# Antibody Fv mutants against an AraC-type arabinose-binding/dimerisation domain-containing protein

The binder, an antibody Fv, covers a surface made mostly of loops on an AraC-type arabinose-binding/dimerisation domain-containing protein. The patch combines two histidine-bearing loops with the C-terminal stretch of the sequence shown, mixing charged and aromatic side chains. Every structure here is computed, and every binding outcome is inferred from those structures rather than measured.

Target sequence: MKKTIPLDEGTDLVAKKMVGTGGTPFPRHSASHESVLVMVDGSCTITFPHVVRELQTGDTFIVPAHEVHQVVGTPDFAAVHVMPKNIRFAFTA

Starting design: VH: EVQLVESGGGLVQPGRSLRLSCTASGFTFSDYRMDWVRQAPGKGLEWVAEIQNEDADYHTEYAESVKGRFTISRDDSKSIVYLQMNSLRTEDTALYYCTRENTVESDGKYYQYMDVWGKGTTVTVSS VL: DIQMTQSPSSVSASVGDRVTITCRASQSISKYLNWYQQKPGKAPKLLIYKASTLHSGVPSRFSGSGSGTDFTLTISSLQPEDFASYFCQQSYSAPLTFGGGTKVEME

Co-folded model of the target and the binder:
Amino acid sequence: MKKTIPLDEGTDLVAKKMVGTGGTPFPRHSASHESVLVMVDGSCTITFPHVVRELQTGDTFIVPAHEVHQVVGTPDFAAVHVMPKNIRFAFTA
Amino acid sequence: EVQLVESGGGLVQPGRSLRLSCTASGFTFSDYRMDWVRQAPGKGLEWVAEIQNEDADYHTEYAESVKGRFTISRDDSKSIVYLQMNSLRTEDTALYYCTRENTVESDGKYYQYMDVWGKGTTVTVSS
Amino acid sequence: DIQMTQSPSSVSASVGDRVTITCRASQSISKYLNWYQQKPGKAPKLLIYKASTLHSGVPSRFSGSGSGTDFTLTISSLQPEDFASYFCQQSYSAPLTFGGGTKVEME
Repeated sequence: MKKTIPLDEGTDLVAKKMVGTGGTPFPRHSASHESVLVMVDGSCTITFPHVVRELQTGDTFIVPAHEVHQVVGTPDFAAVHVMPKNIRFAFTA
Repeated sequence: EVQLVESGGGLVQPGRSLRLSCTASGFTFSDYRMDWVRQAPGKGLEWVAEIQNEDADYHTEYAESVKGRFTISRDDSKSIVYLQMNSLRTEDTALYYCTRENTVESDGKYYQYMDVWGKGTTVTVSS
Repeated sequence: DIQMTQSPSSVSASVGDRVTITCRASQSISKYLNWYQQKPGKAPKLLIYKASTLHSGVPSRFSGSGSGTDFTLTISSLQPEDFASYFCQQSYSAPLTFGGGTKVEME
């Protein structure tokens, strides 16, 4: 299972909670802006074109702009994702 | 044949509203982002609004000049994108184009471009 | 917002001339730059995406170059059907923005 839960929204920033269980992958995508991923429970991998990053509870990671990536729990995780309100996501058809 | 056909333009007084429609055919509409781009008489191109597809939760963006007055929306079951234009001003006078954004992946990045354009529908805002 | 400054605003040229149009972004946009052609009374059409990749069906006399902030569209030998207006457009972030356009007209 995977879900994204709204947390808070300001003038410039949005915060959401990501929850993944059973290794269910989040969609592969890119974003127009950097964002911050803060691991609050469990563990995950984030796969980029040239590297795989492993994240554990307590890790803070800057997701780079315009890089296609995919987040997968190993097997379960929760994270807070903070992003600019005008962030533009891209997915394949 | 891939096609976009705009409708709903006309002559209106300032302060009034219009709703533009763009009917898409010849492709899987629900897979694509859609935009409105306008061109005032004798002027350049101005992006107005974007609506993303379901994968991006139908996220919308607007040019600063139209925020709070215009609303872009879509109906994937009918393959139609709309532009609701409220509180129209003379500066909104333009030919309004509906566009399709295509996406390609290259070197781990997604690139987008407007590969299909309609013929446009004319909006004239005048006293 | 990312401002796109296009120059020149117009150019007078003859068939066979080499025409160069430039576009400058107010911040780096990597290769997220597209070029469109618009003939009088017609909708724009895509020429080039990703700074330098020709769209399907576009003649090879058109080429694009650049990355970061400075971009160039070149027509190597101008043909009669190339008299038109040309617009660059960034797709790096919203709001999407166009350059002011360049009108290529017959001398």

Numbering is sequential along each chain. Binder residues are marked VH or VL, and all others belong to the target. Each mutant is made from the working design, the best one up to that point.

1. If the binder undergoes VH Tyr110 to Ser, its complex with the target is predicted to form far less readily. This CDR-H3 tyrosine hydrogen-bonds to Arg28 and lies against His29, Val68, Ala90, Phe91 and Thr92. Serine is probably too small to span them, and the mutant cannot be placed reliably on the target.

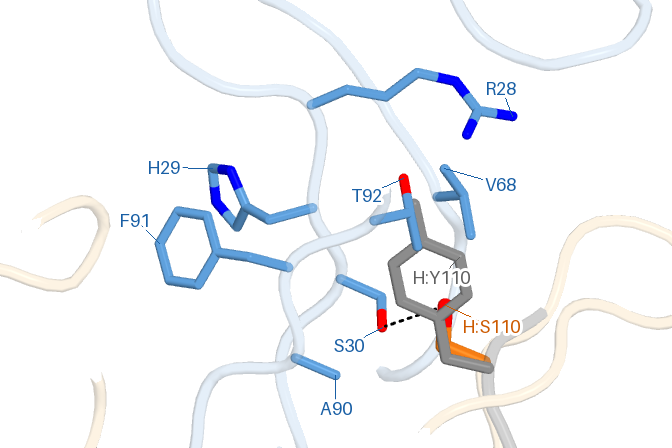
VH Tyr110 (gray) to Ser (orange), with target residues including Arg28, Val68 and Phe91 in blue. Throughout, dashed lines are the polar contacts of just the one model drawn; the description keeps to bonds found in a majority of the models.

2. The mutant with VH Glu50 to Gln and VH Ala56 to Gly is expected to bind less avidly than the working design. These CDR-H2 mutations remove a charge that pairs with Arg88 and a methyl group that meets Phe91. Either loss could matter, and the modelled complex is too uncertain to show new contacts.

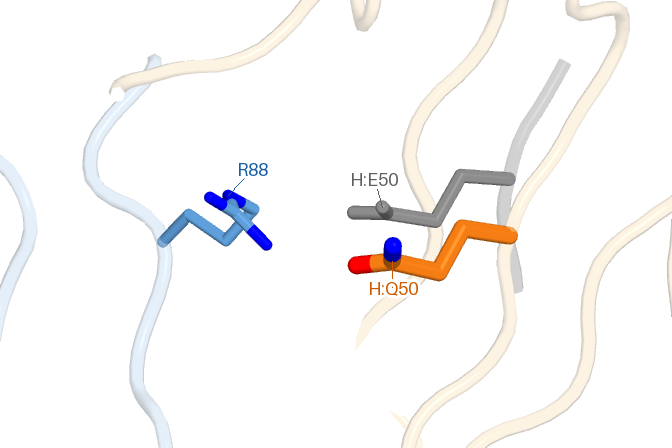
VH Glu50 to Gln beside target Arg88.

3. Built from the working design, the VL Ser93 to Pro mutant is the weaker predicted binder. The serine only grazes Ser32 and His33, so direct contacts explain little. Proline may distort CDR-L3, although no dependable binding position emerges to confirm this.

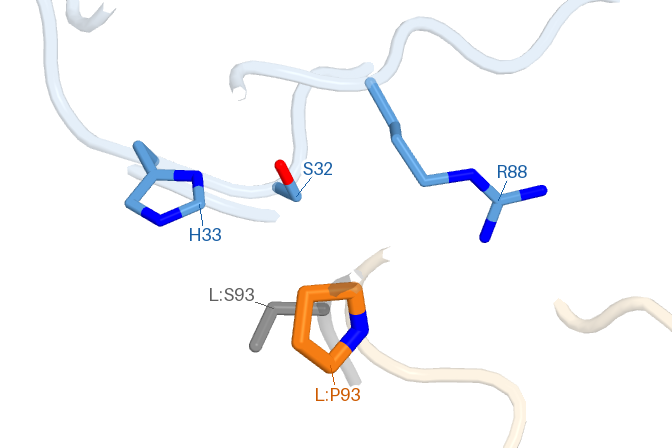
VL Ser93 to Pro with target Ser32, His33 and Arg88.

4. Carrying VL Tyr32 to Phe and VL Ser91 to Asp, the binder outperforms the working design in predicted binding. The CDR-L1 ring stays against His66 but gives up its hydrogen bond, while the CDR-L3 aspartate keeps serine's backbone hydrogen bond to Arg88. Negative charge near that arginine may help, but neither mutation is tested alone. Both are carried forward.

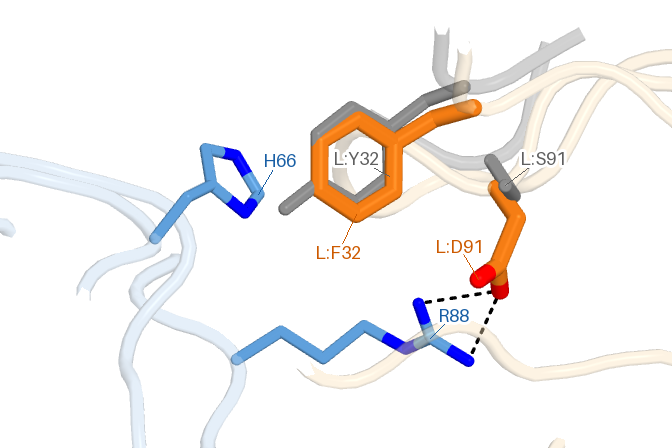
VL Tyr32 to Phe and VL Ser91 to Asp with target His66 and Arg88.

5. Once VH Glu50 to Trp and VL Phe32 to His are made, the predicted interaction is severely undermined. A bulky ring replaces a salt-bridge partner of Arg88, and a more polar ring replaces the one against His66. The complex has no reliable arrangement, and the two effects cannot be separated.

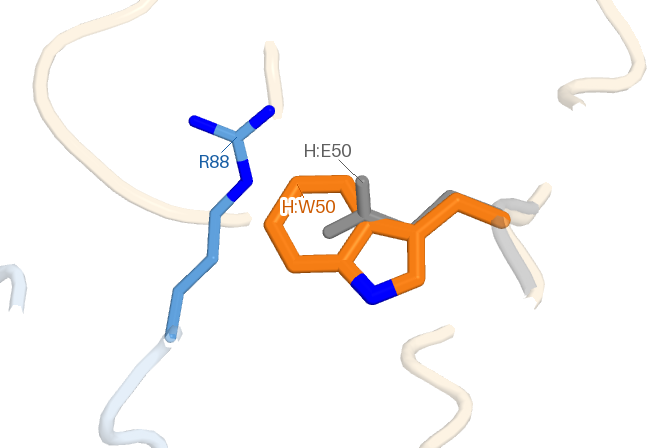
VH Glu50 to Trp, laid onto the earlier design's pose, beside target Arg88.

6. If the binder undergoes VL Phe32 to Leu, the complex is expected to form less readily. Leucine hardly reaches His66, suggesting that a flat ring suits this histidine better. VH Lys109 gains a hydrogen bond to the His66 backbone, but Arg88 loses its packing with VH Glu50 and its hydrogen bond with VH Gln112.

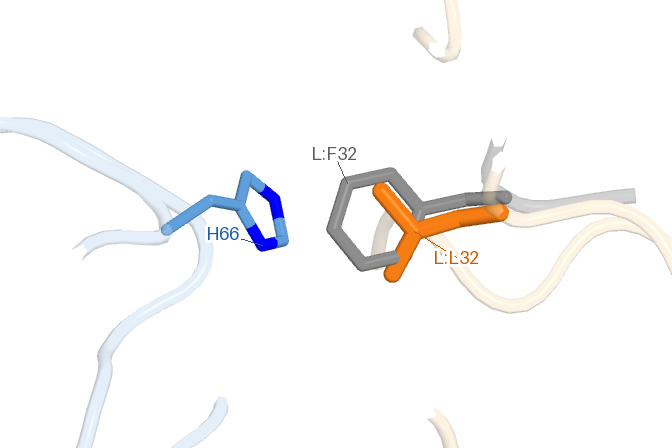
VL Phe32 to Leu beside target His66.

7. The mutant with VH Tyr110 to Trp and VH Gln112 to Tyr is predicted to bind far less avidly than the working design. The original residues hydrogen-bond to Arg28 and Arg88, respectively. Both replacements are larger and may crowd CDR-H3 against the target, though the mutant's placement is uncertain.

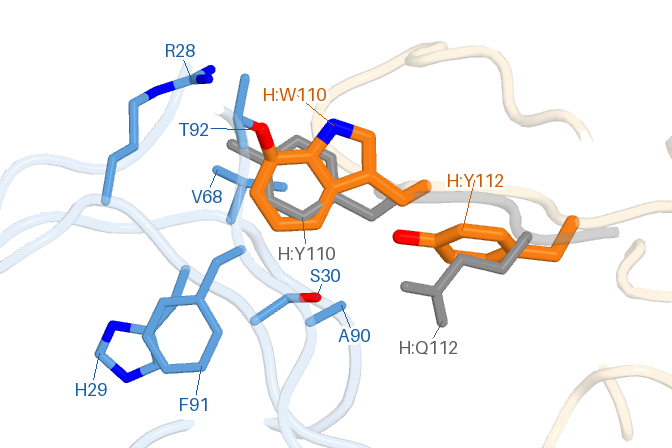
VH Tyr110 to Trp and VH Gln112 to Tyr with target Arg28, Val68, Ala90 and Phe91.

8. Made from the working design, the mutant with VH Glu101 to Tyr and VH Gln112 to Val is predicted to be neither clearly stronger nor weaker. Arg88 loses a salt bridge and a hydrogen bond, as the tyrosine makes no lasting contact and the valine only brushes the target. VH Arg33 also releases the Phe89 backbone, but a new hydrogen bond from VH Thr103 to the Phe91 backbone may compensate. Neither mutation is kept.

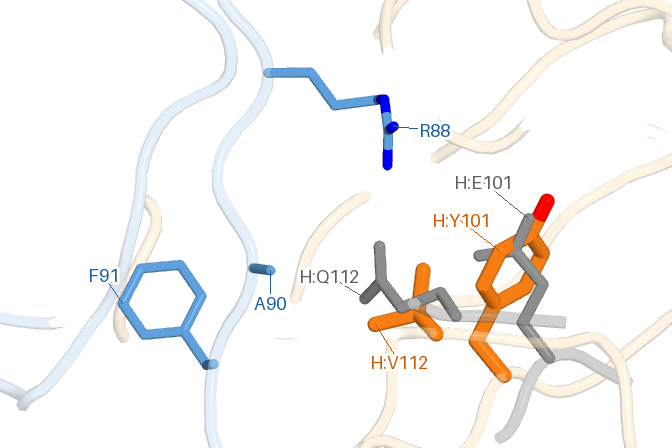
VH Glu101 to Tyr and VH Gln112 to Val with target Arg88, Ala90 and Phe91.

9. With VH Arg33 to Leu and VL Tyr92 to Phe, the binder roughly matches the working design in predicted binding. Leucine removes a positive charge near Arg88 but also a hydrogen bond to the Phe89 backbone, effects that may cancel. Phenylalanine preserves tyrosine's packing and backbone hydrogen bond with His66. The working design stays unchanged.

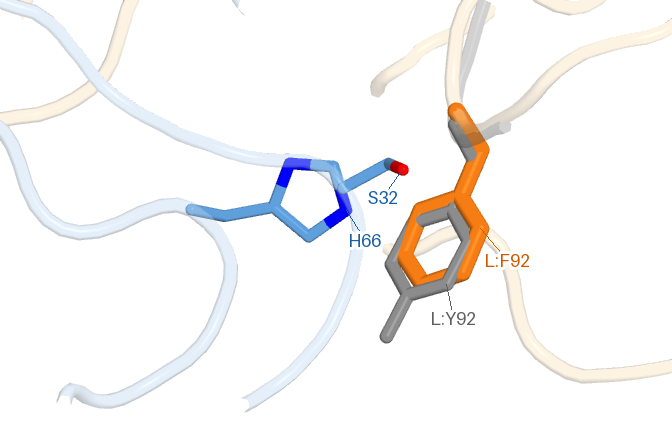
VL Tyr92 to Phe with target Ser32 and His66.

10. Once VH Glu105 to Tyr and VL Tyr92 to Phe are made, the modelled interaction is undermined. The new CDR-H3 tyrosine trades a salt bridge with Arg28 for contact with Val68, and VH Tyr110 loses its hydrogen bond to Arg28. The His66 contacts persist, so the losses at Arg28 are a plausible cause, though neither mutation is isolated.

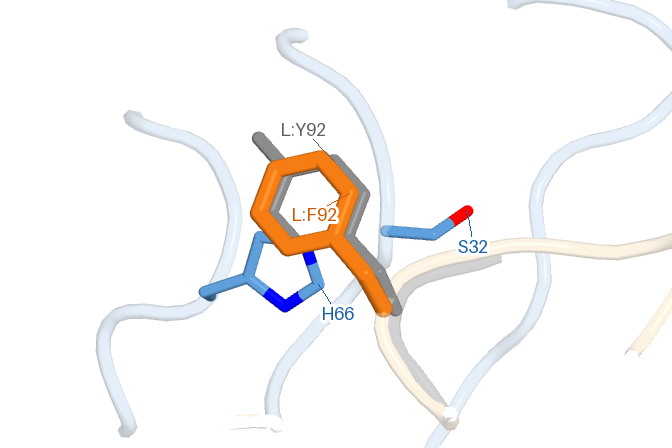
VL Tyr92 to Phe beside target Ser32 and His66.

11. If the binder undergoes VH Ala56 to Tyr and VH Gln112 to Trp, the complex is predicted to form much less readily. Large rings replace a methyl group against Phe91 and an amide bonded to Arg88. One or both may not fit, but there is no trustworthy model of the new contacts.

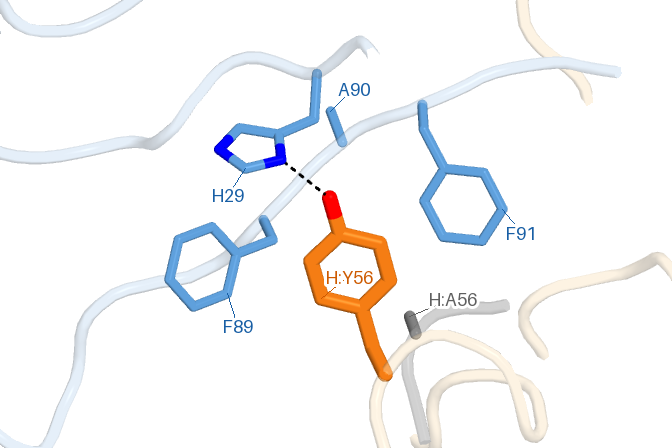
VH Ala56 to Tyr with target His29, Phe89, Ala90 and Phe91.

12. The VL Leu96 to Trp mutant is expected to bind far less avidly than the working design. This CDR-L3 leucine just skims Arg88, and tryptophan finds no stable contact. Contacts also vanish between VH Glu50 and Arg88, VH Gln52 and Phe89, and VH Tyr110 and Arg28, suggesting that the bulk disturbs how VH sits.

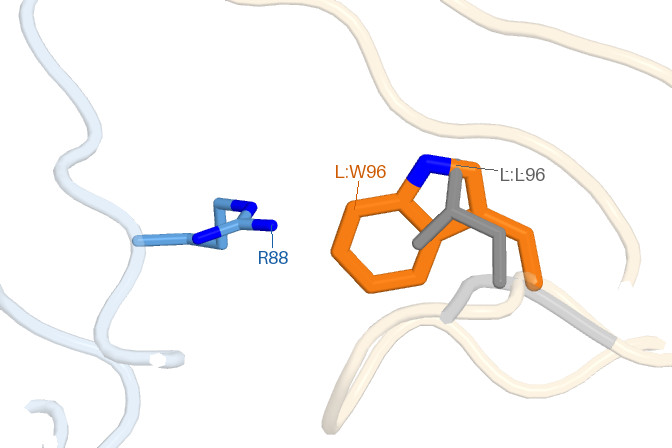
VL Leu96 to Trp beside target Arg88.

13. Derived from the working design, the VL Phe32 to Trp mutant is computed to be the weaker binder. Tryptophan still rests against His66, but VH Glu50 loses its packing with Arg88. Since leucine also falls short here, both ring shape and size seem to matter.

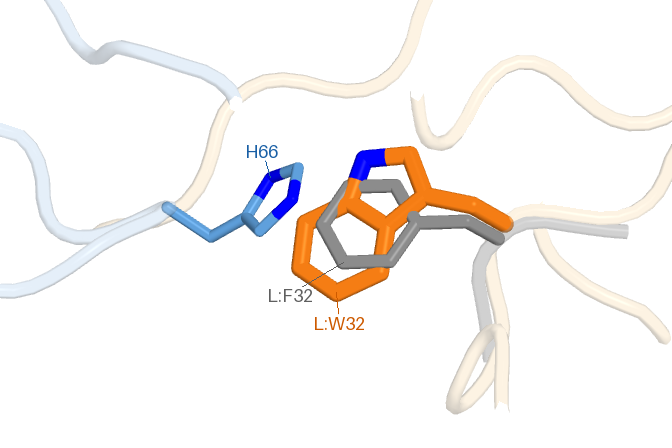
VL Phe32 to Trp beside target His66.

14. Carrying VL Tyr92 to Val and VL Leu96 to Ile, the binder underperforms the working design in predicted binding. Valine touches His66 without the backbone hydrogen bond, and isoleucine packs against Arg88 while VH Glu50 ceases to. New VH contacts with Phe91 and His66 apparently do not make up the difference.

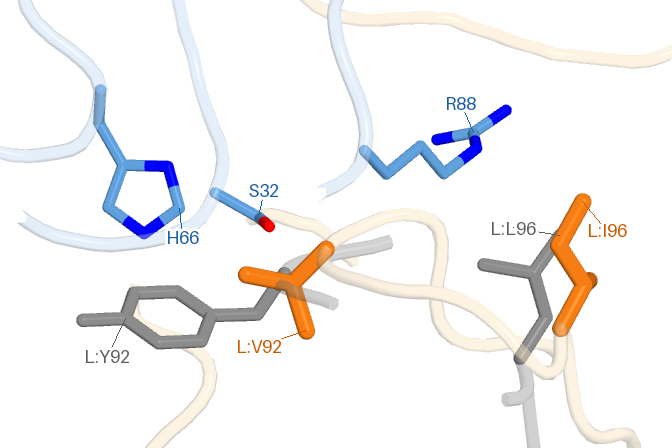
VL Tyr92 to Val and VL Leu96 to Ile with target Ser32, His66 and Arg88.

15. Once VH Ala56 to Met is made, the predicted interaction is strengthened. Methionine reaches Phe89 as well as Phe91, and its flexible, nonpolar chain probably adapts to both rings. VH Gln52 and VH Asn53 now lie against Phe91, and VH Thr103 hydrogen-bonds to its backbone, although VH Gln112 loses its bond to Arg88. The mutation is carried forward.

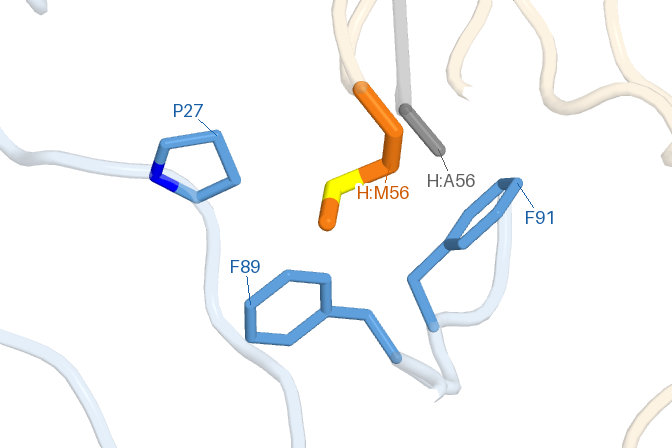
VH Ala56 to Met with target Pro27, Phe89 and Phe91.

16. If the binder now undergoes VL Ser93 to Pro, the complex is expected to form far less readily. Both residues only graze Ser32, His33 and Arg88, but neighbouring VL Tyr92 loses its backbone hydrogen bond to His66. Proline's rigidity probably disturbs the loop, which would also account for mutant 3.

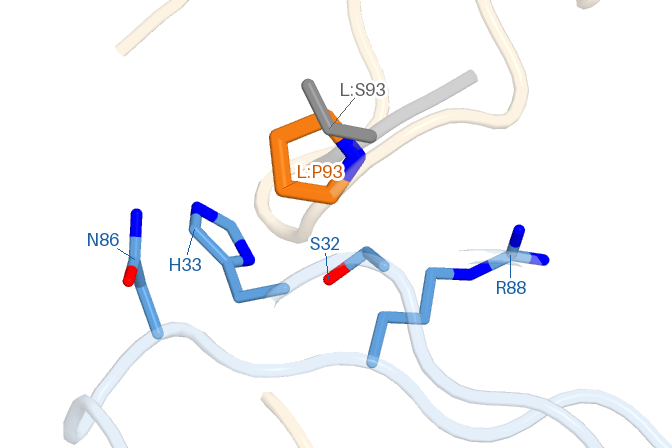
VL Ser93 to Pro with target Ser32, His33, Asn86 and Arg88.

17. The VH Gln52 to Phe mutant is predicted to bind less avidly than the working design. This CDR-H2 position keeps its contact with Phe91 but loses a hydrogen bond to the Phe89 backbone. The rigid ring apparently offers too little in return.

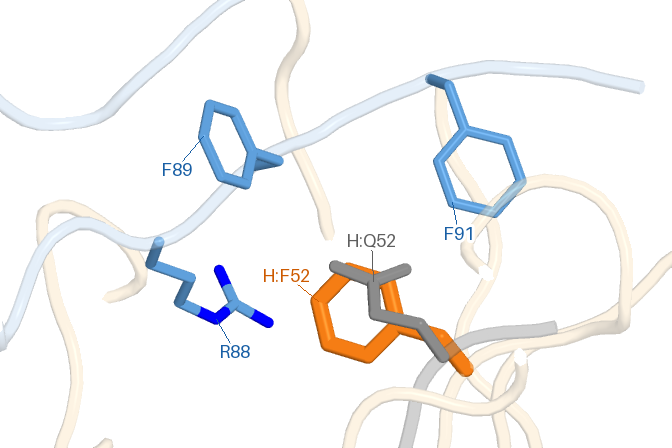
VH Gln52 to Phe with target Arg88, Phe89 and Phe91.

18. Built from the working design, the mutant with VH Gln52 to Leu and VL Thr53 to Ser is the stronger predicted binder. Leucine also gives up the Phe89 hydrogen bond, so that bond appears dispensable, and it may fit Phe91 better than phenylalanine does. VH Tyr32 gains contact with Ala93. The CDR-L2 position has no stable target contact before or after, but an indirect contribution cannot be excluded. Both mutations are kept.

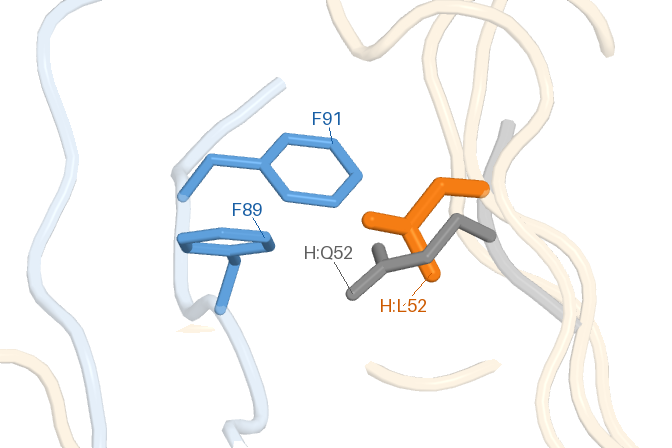
VH Gln52 to Leu with target Phe89 and Phe91.

Mutant 18 is the best design overall, with a confidently modelled interface and far better predicted binding than the start. It carries VH Gln52 to Leu, VH Ala56 to Met, VL Tyr32 to Phe, VL Thr53 to Ser and VL Ser91 to Asp.

Final design: VH: EVQLVESGGGLVQPGRSLRLSCTASGFTFSDYRMDWVRQAPGKGLEWVAEILNEDMDYHTEYAESVKGRFTISRDDSKSIVYLQMNSLRTEDTALYYCTRENTVESDGKYYQYMDVWGKGTTVTVSS VL: DIQMTQSPSSVSASVGDRVTITCRASQSISKFLNWYQQKPGKAPKLLIYKASSLHSGVPSRFSGSGSGTDFTLTISSLQPEDFASYFCQQDYSAPLTFGGGTKVEME

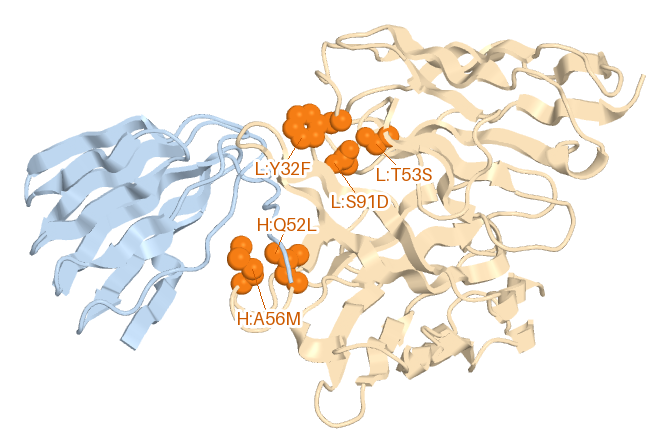
The final complex, with the target pale blue, the binder pale orange and the mutated side chains as orange spheres.

The predictions favor a binder that meets the target's arginines with acids and its rings with nonpolar side chains of suitable size. VH Tyr110 spans Arg28, Val68 and the C-terminal stretch, while VH Glu50 pairs with Arg88 and VH Glu105 with Arg28, though both acids are only changed alongside other mutations. Around Phe89 and Phe91, the preference is for flexible hydrophobic residues: VH Met56, the only gain shown by a single mutation, and possibly VH Leu52. His66 is best served by six-membered rings, as in VL Phe32 and VL Tyr92, together with a backbone hydrogen bond from the latter.

VH Arg33, VH Glu101 and VH Gln112 tolerate some paired changes. The predictions disfavor shrinking VH Tyr110 to serine, replacing VL Ser93 with proline, and putting leucine or tryptophan at VL position 32. They also disfavor phenylalanine at VH position 52 and tryptophan at VL position 96 and, on the evidence of double mutants alone, added aromatic bulk at VH positions 50, 56, 110 and 112.